Designing a minibinder against MraZ

The binder covers a broad surface of MraZ, a bacterial transcriptional regulator, where strands and loops meet several helices and hydrophobic patches lie among charged side chains. The binder has 88 residues and three helices.

Target sequence: MFIGEYQHNLDSKGRLAIPAKFRDRLIGGAIITRGLDHCLFVFTLKEWEVLAQKLIALPLAQSNSRAFVRLMLAGAMDVEIDKQGRILTPDYLRKYAGLKKQVAIAGLYNRIEIWDSEKWQDYKNKTEGSSDEIAEKLGELGI

Starting binder: GRERRRERERLLAQARKIDKLMDKALDKAEEKIKKGKDPAEIFFKLFEAYNLFLIFLLQIIQKFPEDAEEVEELGESVTRRFWSRLFS

Backbone model:
Amino acid sequence: MFIGEYQHNLDSKGRLAIPAKFRDRLIGGAIITRGLDHCLFVFTLKEWEVLAQKLIALPLAQSNSRAFVRLMLAGAMDVEIDKQGRILTPDYLRKYAGLKKQVAIAGLYNRIEIWDSEKWQDYKNKTEGSSDEIAEKLGELGI
Amino acid sequence: GRERRRERERLLAQARKIDKLMDKALDKAEEKIKKGKDPAEIFFKLFEAYNLFLIFLLQIIQKFPEDAEEVEELGESVTRRFWSRLFS
């Protein structure tokens, strides 16, 4: 499981240091792809296979559901951690996420998320101010 | 101090409340899927709340590292339930 929050910088080639706590589970390869809310998702190969099988099995009658599946599957790229503990973030994914120099790296249990630091701060401010709102959203969704 | 302790207790109580509500939301989601609702549509409706909850938990861990073990267990448990129950 990935747990924690870190702030790192992209280098001039778009390489990003992975927090030391997260590196061992990414040895042997990882998958980087488009995430929701214009961030990037990073999975271990094992977690990616599980997720991909679940997504493929969905009865995708709706265009929103198909768009989500295509967004994640088609954007996926294999990456490896180099000897300096860095991954190379593909240019098309950096553009999708609006990544600048400063990025946030968040461990969210079954995945890592990579965000532009300013967007991440804005997103966190939404969650910190909305804990009761999260509870209301769960109730109001009729789920 | 006293203010920090009150904030800590409030945030932990909110995390436990949201955890219980997530469980109830998953129960209702399973009912709706049995009635023919699109599982992918239900996933999108729940995913934002689930993701916001995980980020809320990370903020608690950063602010109150002394509670990290309890909060990490909540996040692990809700993650396991969300991904296994919604697509089972």
């Amino acid at each position: 499981m990935f747990i924690g929050e870190y702030q790192h910088n992209l280098d001039s080639k778009g390489r990003l240091a992975i927090p030391a706590k997260f590196r061992d589970r990414l040895i042997g390869g990882a998958i980087i792809t488009r995430g929701l809310d214009h961030c990037l998702f990073v999975f271990t190969l094992k977690e990616w296979e599980v997720l991909a099988q679940k997504l493929i099995a969905l009865p995708l009658a709706q265009s929103n559901s198909r768009a989500f599946v295509r967004l994640m599957l088609a954007g996926a790229m294999d990456v490896e951690i180099d000897k300096q503990g860095r991954i190379l973030t593909p240019d098309y994914l950096r553009k999708y996420a609006g990544l600048k120099k400063q990025v946030a790296i968040a461990g969210l249990y079954n995945r890592i998320e990579i965000w532009d630091s300013e967007k991440w701060q804005d997103y966190k401010n939404k969650t910190e101010g909305s804990s009761d709102e999260i509870a209301e959203k769960l109730g109001e969704l009729g789920i | 101090g006293r203010e920090r302790r009150r904030e800590r207790e409030r945030l932990l109580a909110q995390a436990r409340k949201i955890d219980k509500l997530m469980d109830k939301a998953l129960d209702k989601a399973e009912e709706k899927i049995k009635k023919g609702k699109d599982p992918a549509e239900i996933f999108f409706k729940l995913f934002e709340a689930y993701n916001l909850f995980l980020i809320f938990l990370l903020q608690i861990i950063q602010k109150f590292p002394e509670d990290a073990e309890e909060v990490e267990e909540l996040g692990e448990s809700v993650t396991r339930r969300f991904w296994s129950r919604l697509f089972s």

All structures and binding outcomes here come from computation, not measurement. Each round edits the current lead, which is initially the starting binder. Edited positions are always the binder's.

1. Q62->I replaces a helix 2 glutamine that hydrogen-bonds to target E5. Predicted binding is about the same, and the lead stands. Isoleucine touches E5 without the hydrogen bond, suggesting that this bond contributes little.

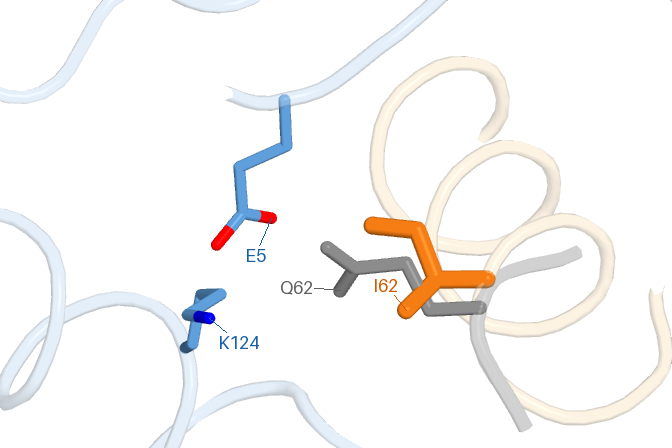
Q62->I near target E5 and K124, with the old side chain gray, the new one orange and target residues blue, as in all close-ups. Dashes in these pictures mark polar contacts in a single prediction; a bond that most other predictions lack is treated as absent in the text.

2. Q62->L puts leucine in place of the same partner of target E5. The edit is predicted to leave binding essentially unchanged and is dropped. Leucine also rests against E5, so side-chain branching seems unimportant here.

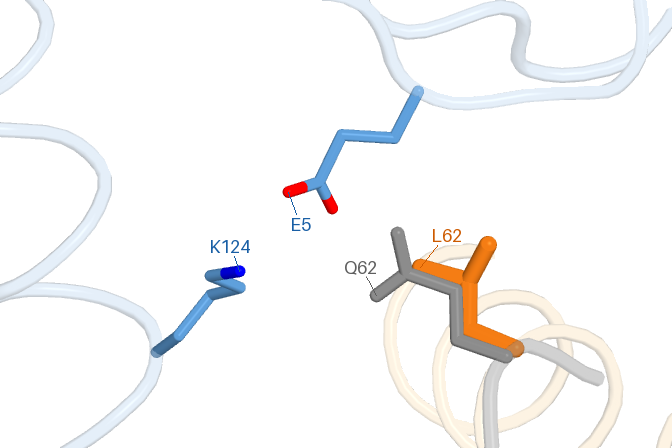
Q62->L beside target E5 and K124.

3. Y50->D, N51->H and T79->S come together. In helix 2, Y50 grazes target N110 and R111, and N51 hydrogen-bonds to R111; in helix 3, T79 lies against target Y109 and N110. The set is predicted to impair binding and is discarded. H51 hydrogen-bonds to target E113 and Y123, but D50 has no lasting contact and S79 only brushes its neighbors. Thinner packing around N110 may be the cost.

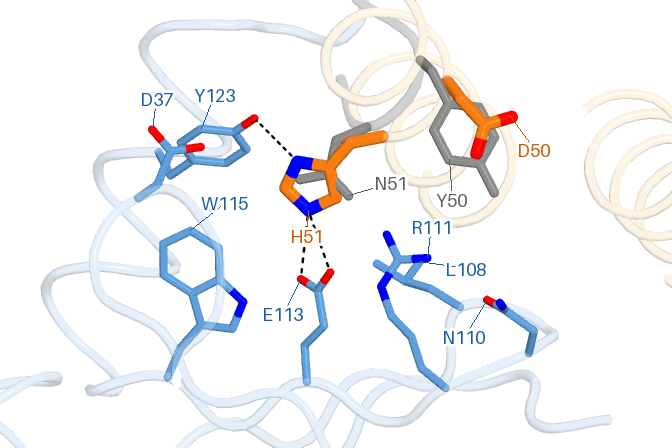
N51->H and Y50->D near target N110, R111, E113 and Y123.

4. N51->R alone replaces the asparagine bonded to target R111. It is predicted to improve binding, and this design becomes the current lead. The arginine forms salt bridges with target D37 and E113 and hydrogen-bonds to the backbone of target L36. Reaching these acids probably outweighs repulsion from nearby R111.

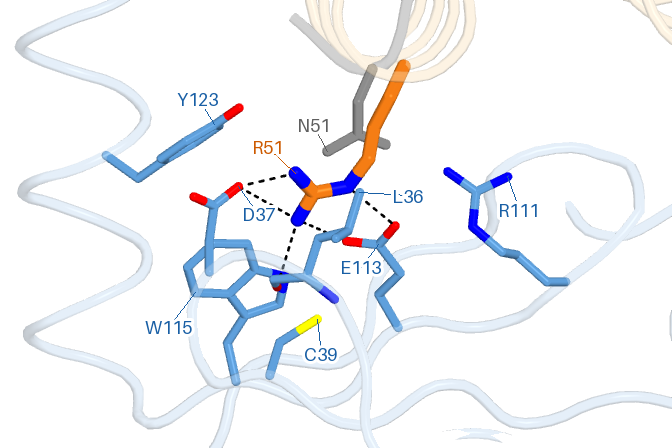
N51->R among target L36, D37, R111 and E113.

5. E41->H changes a helix 2 residue in slight contact with target S63 and S65. No real change in binding is predicted, and the lead stays. Histidine only skims S65, consistent with a peripheral position.

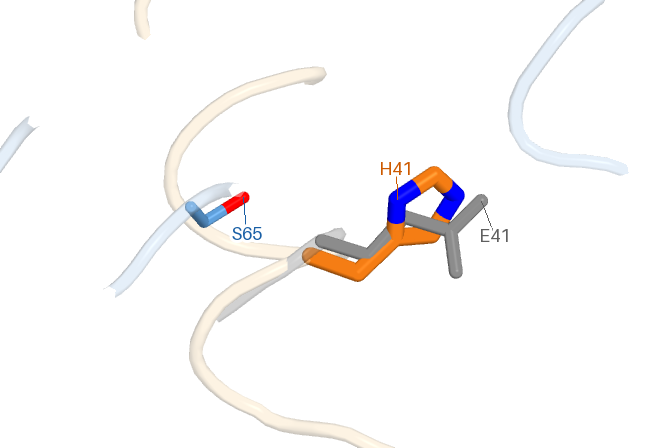
E41->H beside target S65.

6. L21->K, F44->I and Q62->R are combined. L21, in helix 1, grazes target A135 and L138; F44, in helix 2, covers target S65, F68 and V69; Q62 now only brushes target E5 and K124. Predicted binding holds level, so none is kept. K21 remains marginal, I44 retains only F68, and R62 forms a salt bridge with E5 while approaching the like charge of K124. Gains and losses may cancel.

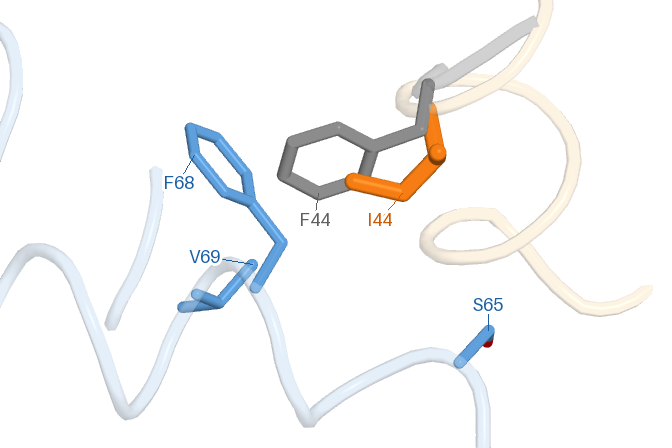
F44->I facing target S65, F68 and V69.

7. F44->W enlarges the ring on target S65, F68 and V69. With it come E76->R and W83->F in helix 3, where E76 touches target M1 and Y109, and W83 touches target L51. Binding is predicted to stay much as it is, and the lead remains. W44 extends to target L36 and L55, R76 keeps the same neighbors, and F83 shifts to target N110. The wider coverage at 44 brings no net gain in this combination.

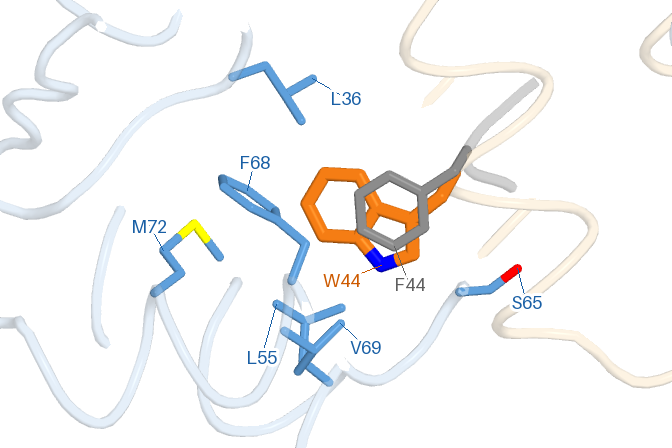
F44->W among target L36, L55, S65, F68 and V69.

8. D38->Q, F44->I and E72->Q follow. Loop residue D38 grazes target Q62 and S63, and F44 covers the patch around target F68. E72, in helix 3, touches target I3 and hydrogen-bonds through its backbone to target Y109. The predicted effect is negligible, and the edits are dropped. Q38 drifts free and I44 merely brushes target S65, while Q72 preserves both interactions, as expected if neither depends on charge.

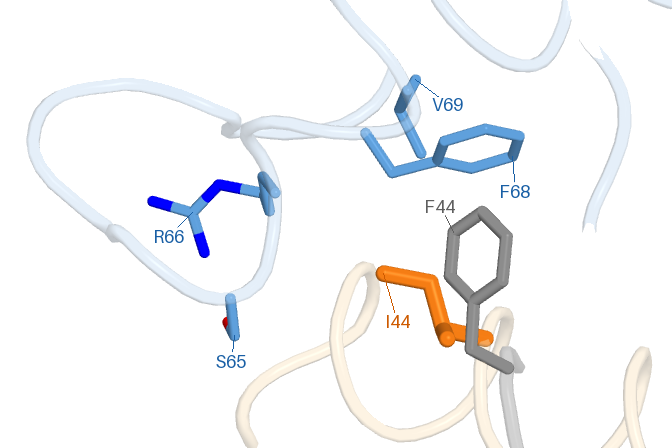
F44->I near target S65, R66, F68 and V69.

9. F87->L alters a residue in the C-terminal loop that rests on target K54 and L58. The edit is predicted to improve binding and joins the current lead. Leucine keeps both partners. Elsewhere, binder A40 and F44 gain contact with target L58 and L55, respectively, and binder Q59 hydrogen-bonds to target T127. The smaller side chain may let the binder settle more closely.

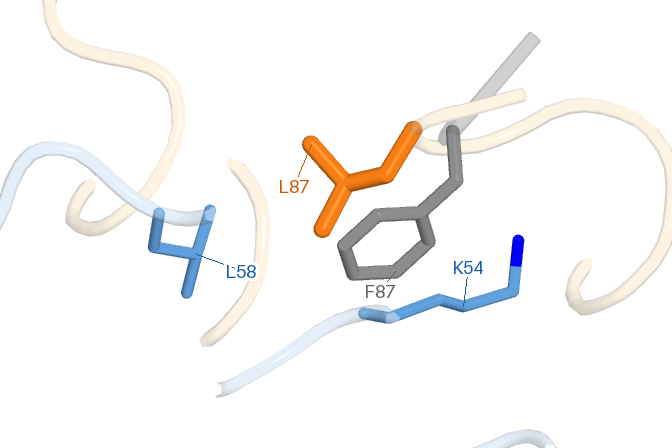
F87->L against target K54 and L58.

10. G75->S, T79->L and L87->R affect helix 3 and the loop after it. G75 skims target Y109, T79 contacts target M1, Y109 and N110, and L87 sits on target K54 and L58. Together they are predicted to impair binding severely and are discarded. S75 presses on Y109, L79 loses M1, and R87 leaves L58 and hardly reaches K54. Crowding at Y109 or a positive charge beside K54 could be responsible.

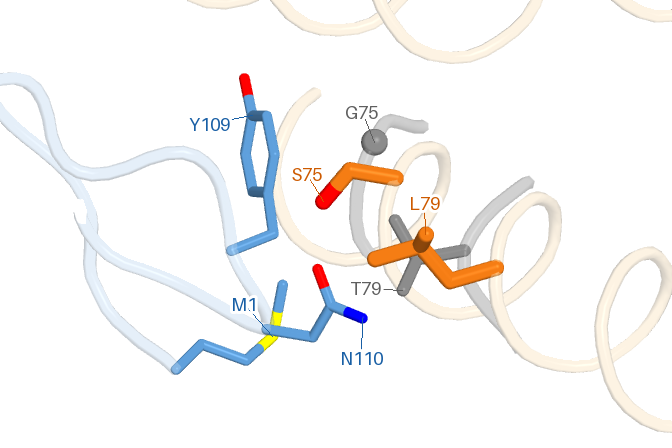
T79->L and G75->S near target M1, Y109 and N110.

11. I42->L, E48->K and L54->R all fall in helix 2. I42 has no lasting target contact, E48 forms a salt bridge with target K137, and L54 lies on target L108 and Y109. The trio is predicted to impair binding greatly, so the lead stays. L42 remains free, K48 loses the bridge, and R54 keeps only L108. Adding positive charges near target K137 and R111 is a plausible cause.

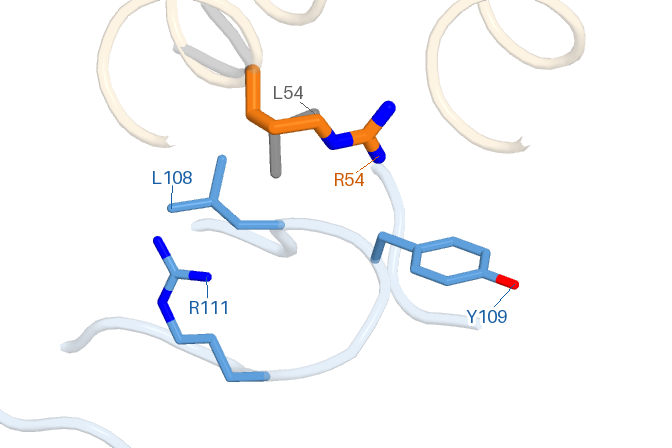
L54->R beside target L108, Y109 and R111.

12. K17->R changes a helix 1 residue with no stable target partner. Predicted binding barely moves, and the edit is dropped. Arginine keeps the charge and only grazes target S131, probably too lightly to matter.

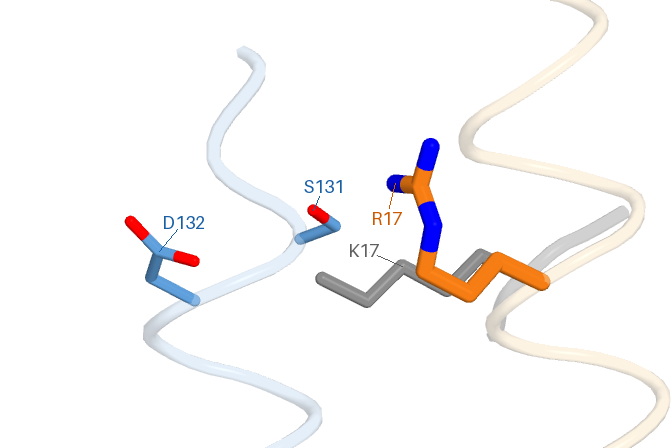
K17->R near target S131 and D132.

13. Q59->G removes a helix 2 side chain that touches target K124 and hydrogen-bonds to T127. The prediction is for similar binding, and the lead stands. Glycine makes neither contact, so both appear dispensable.

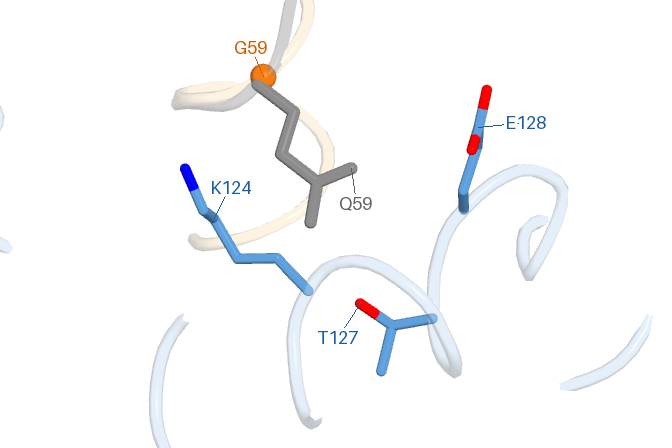
Q59->G opposite target K124, T127 and E128.

14. L46->A, L58->Y and T79->E are made at once. In helix 2, L46 meets target L141 and L58 meets target G4; T79 rests on target M1, Y109 and N110. These edits are predicted to impair binding drastically and are discarded. The binder has no reliable modelled placement, so new contacts cannot be read. Lost hydrophobic packing, a bulky ring against the strand or a partly buried charge might each contribute.

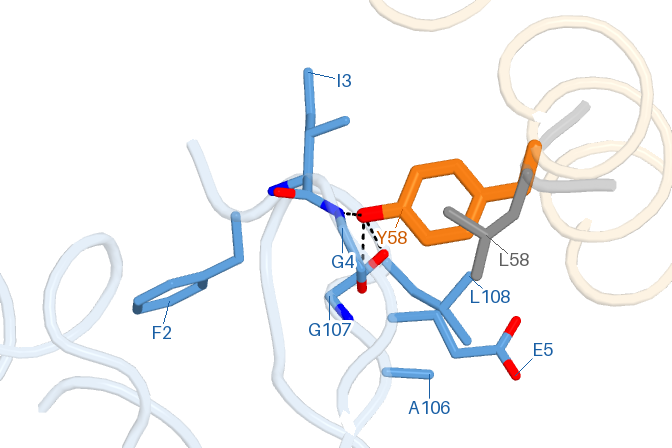
L58->Y near target I3, G4, E5 and L108.

15. A49->S, L58->V and E72->N replace residues that contact target L138, G4, and I3 and Y109, respectively. The combination is predicted to impair binding sharply and is not kept. S49 stays on L138, N72 touches I3 and hydrogen-bonds to Y109, and V58 loses G4. Valine may be too short, and a hydroxyl may suit L138 poorly, but the effects cannot be separated.

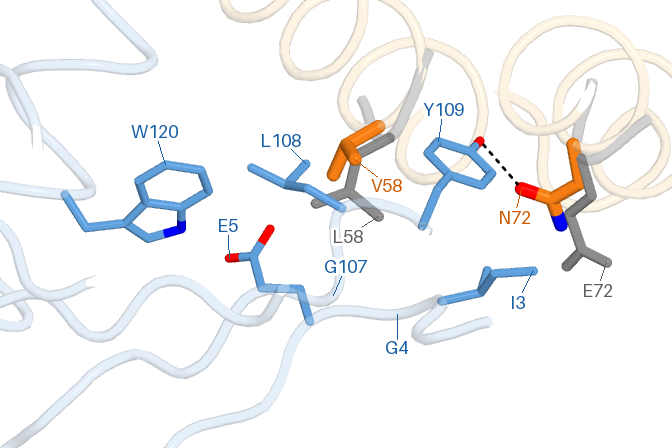
L58->V and E72->N near target I3, G4, L108 and Y109.

16. Q14->E adds a charge in helix 1, where glutamine touches target S131. Binding is predicted to be about equal, leaving the lead in place. Glutamate touches target S130 and hydrogen-bonds to the side chain and backbone of S131. Such bonds may gain little over bonds to water.

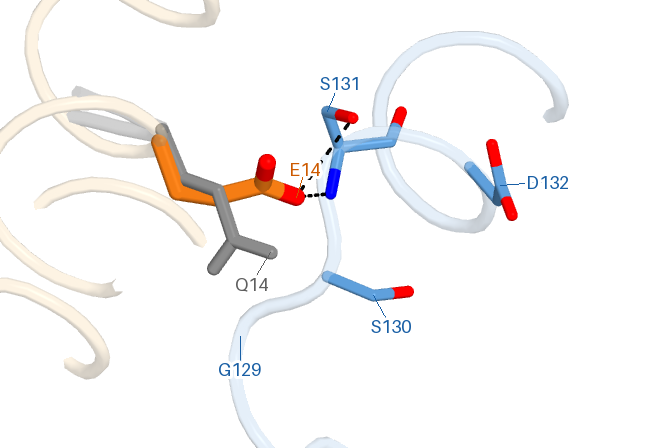
Q14->E beside target S130 and S131.

17. A25->G, R51->Y and E72->K span all three helices. A25 touches target I143, R51 bridges target D37 and E113, and E72 contacts target I3 and Y109. The set is predicted to impair binding heavily and is discarded. No trustworthy arrangement of the complex emerges. Losing the arginine's salt bridges is a likely factor given round 4, although glycine could also loosen helix 1.

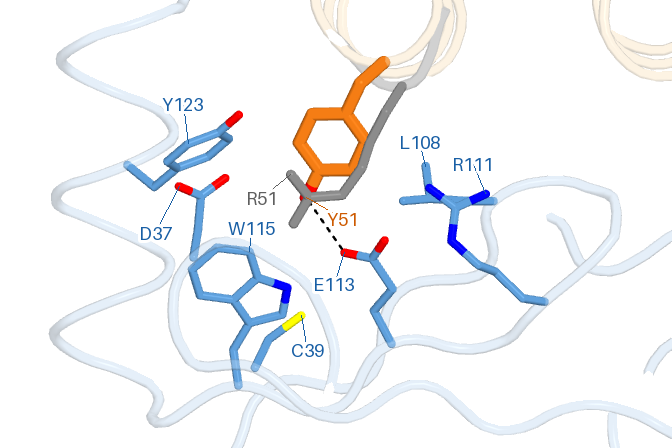
R51->Y among target D37, R111 and E113.

18. Q14->E is paired with K34->A and L54->S. Q14 touches target S131, K34 in helix 1 has no lasting target contact, and L54 lies on target L108 and Y109. The three are predicted to improve binding and are carried forward. E14 hydrogen-bonds to S131, A34 stays clear of the target, and S54 keeps L108 while hydrogen-bonding to target R111. Since Q14->E alone was neutral, the serine's bond is an attractive explanation, but no variant isolates it.

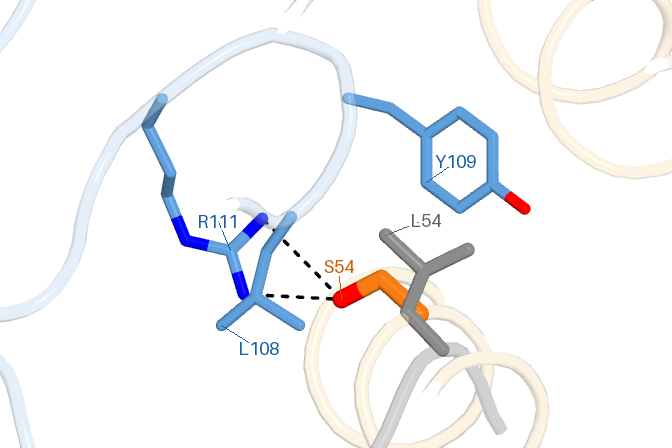
L54->S beside target L108, Y109 and R111.

The best design overall comes from round 18 and carries Q14->E, K34->A, N51->R, L54->S and F87->L. It is predicted to bind far better than the starting binder, with a confidently modelled interface.

Final binder: GRERRRERERLLAEARKIDKLMDKALDKAEEKIAKGKDPAEIFFKLFEAYRLFSIFLLQIIQKFPEDAEEVEELGESVTRRFWSRLLS

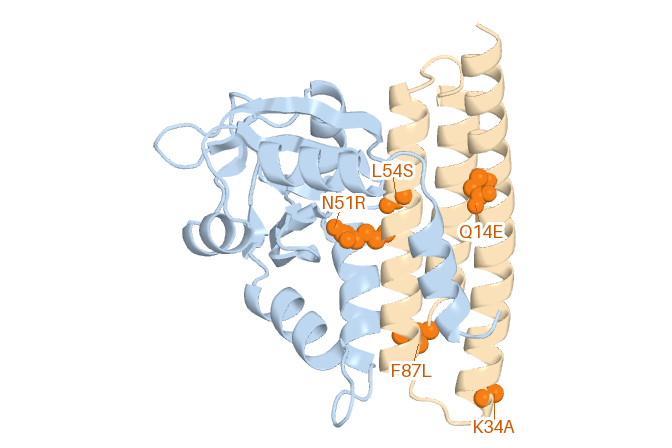
The final complex, with the target pale blue, the binder pale orange and side chains that differ from the start as orange spheres.

The predictions favor an interface built around helix 2. Binder F43, F44 and F47 cover the hydrophobic patch of target L36, F41, L55 and F68, while binder I55 and L58 meet target L108. Nonpolar residues at binder 18, 22, 46, 49 and 52 line target I134, L138 and L141. The clearest preferences, each shown by a single edit, are arginine at binder 51, reaching target D37 and E113, and leucine over phenylalanine at 87, against target L58. A small polar residue at 54 appears to suit target R111. Binder positions 17, 41, 44, 59 and 62 tolerate the substitutions tried.

The predictions also favor keeping binder E48 opposite target K137, L58 against target G4 and T79 against target Y109. They argue against positive charges at binder 48, 54 and 87, and against tyrosine or histidine at 51. These cautions are less certain, because each comes from edits made in combination.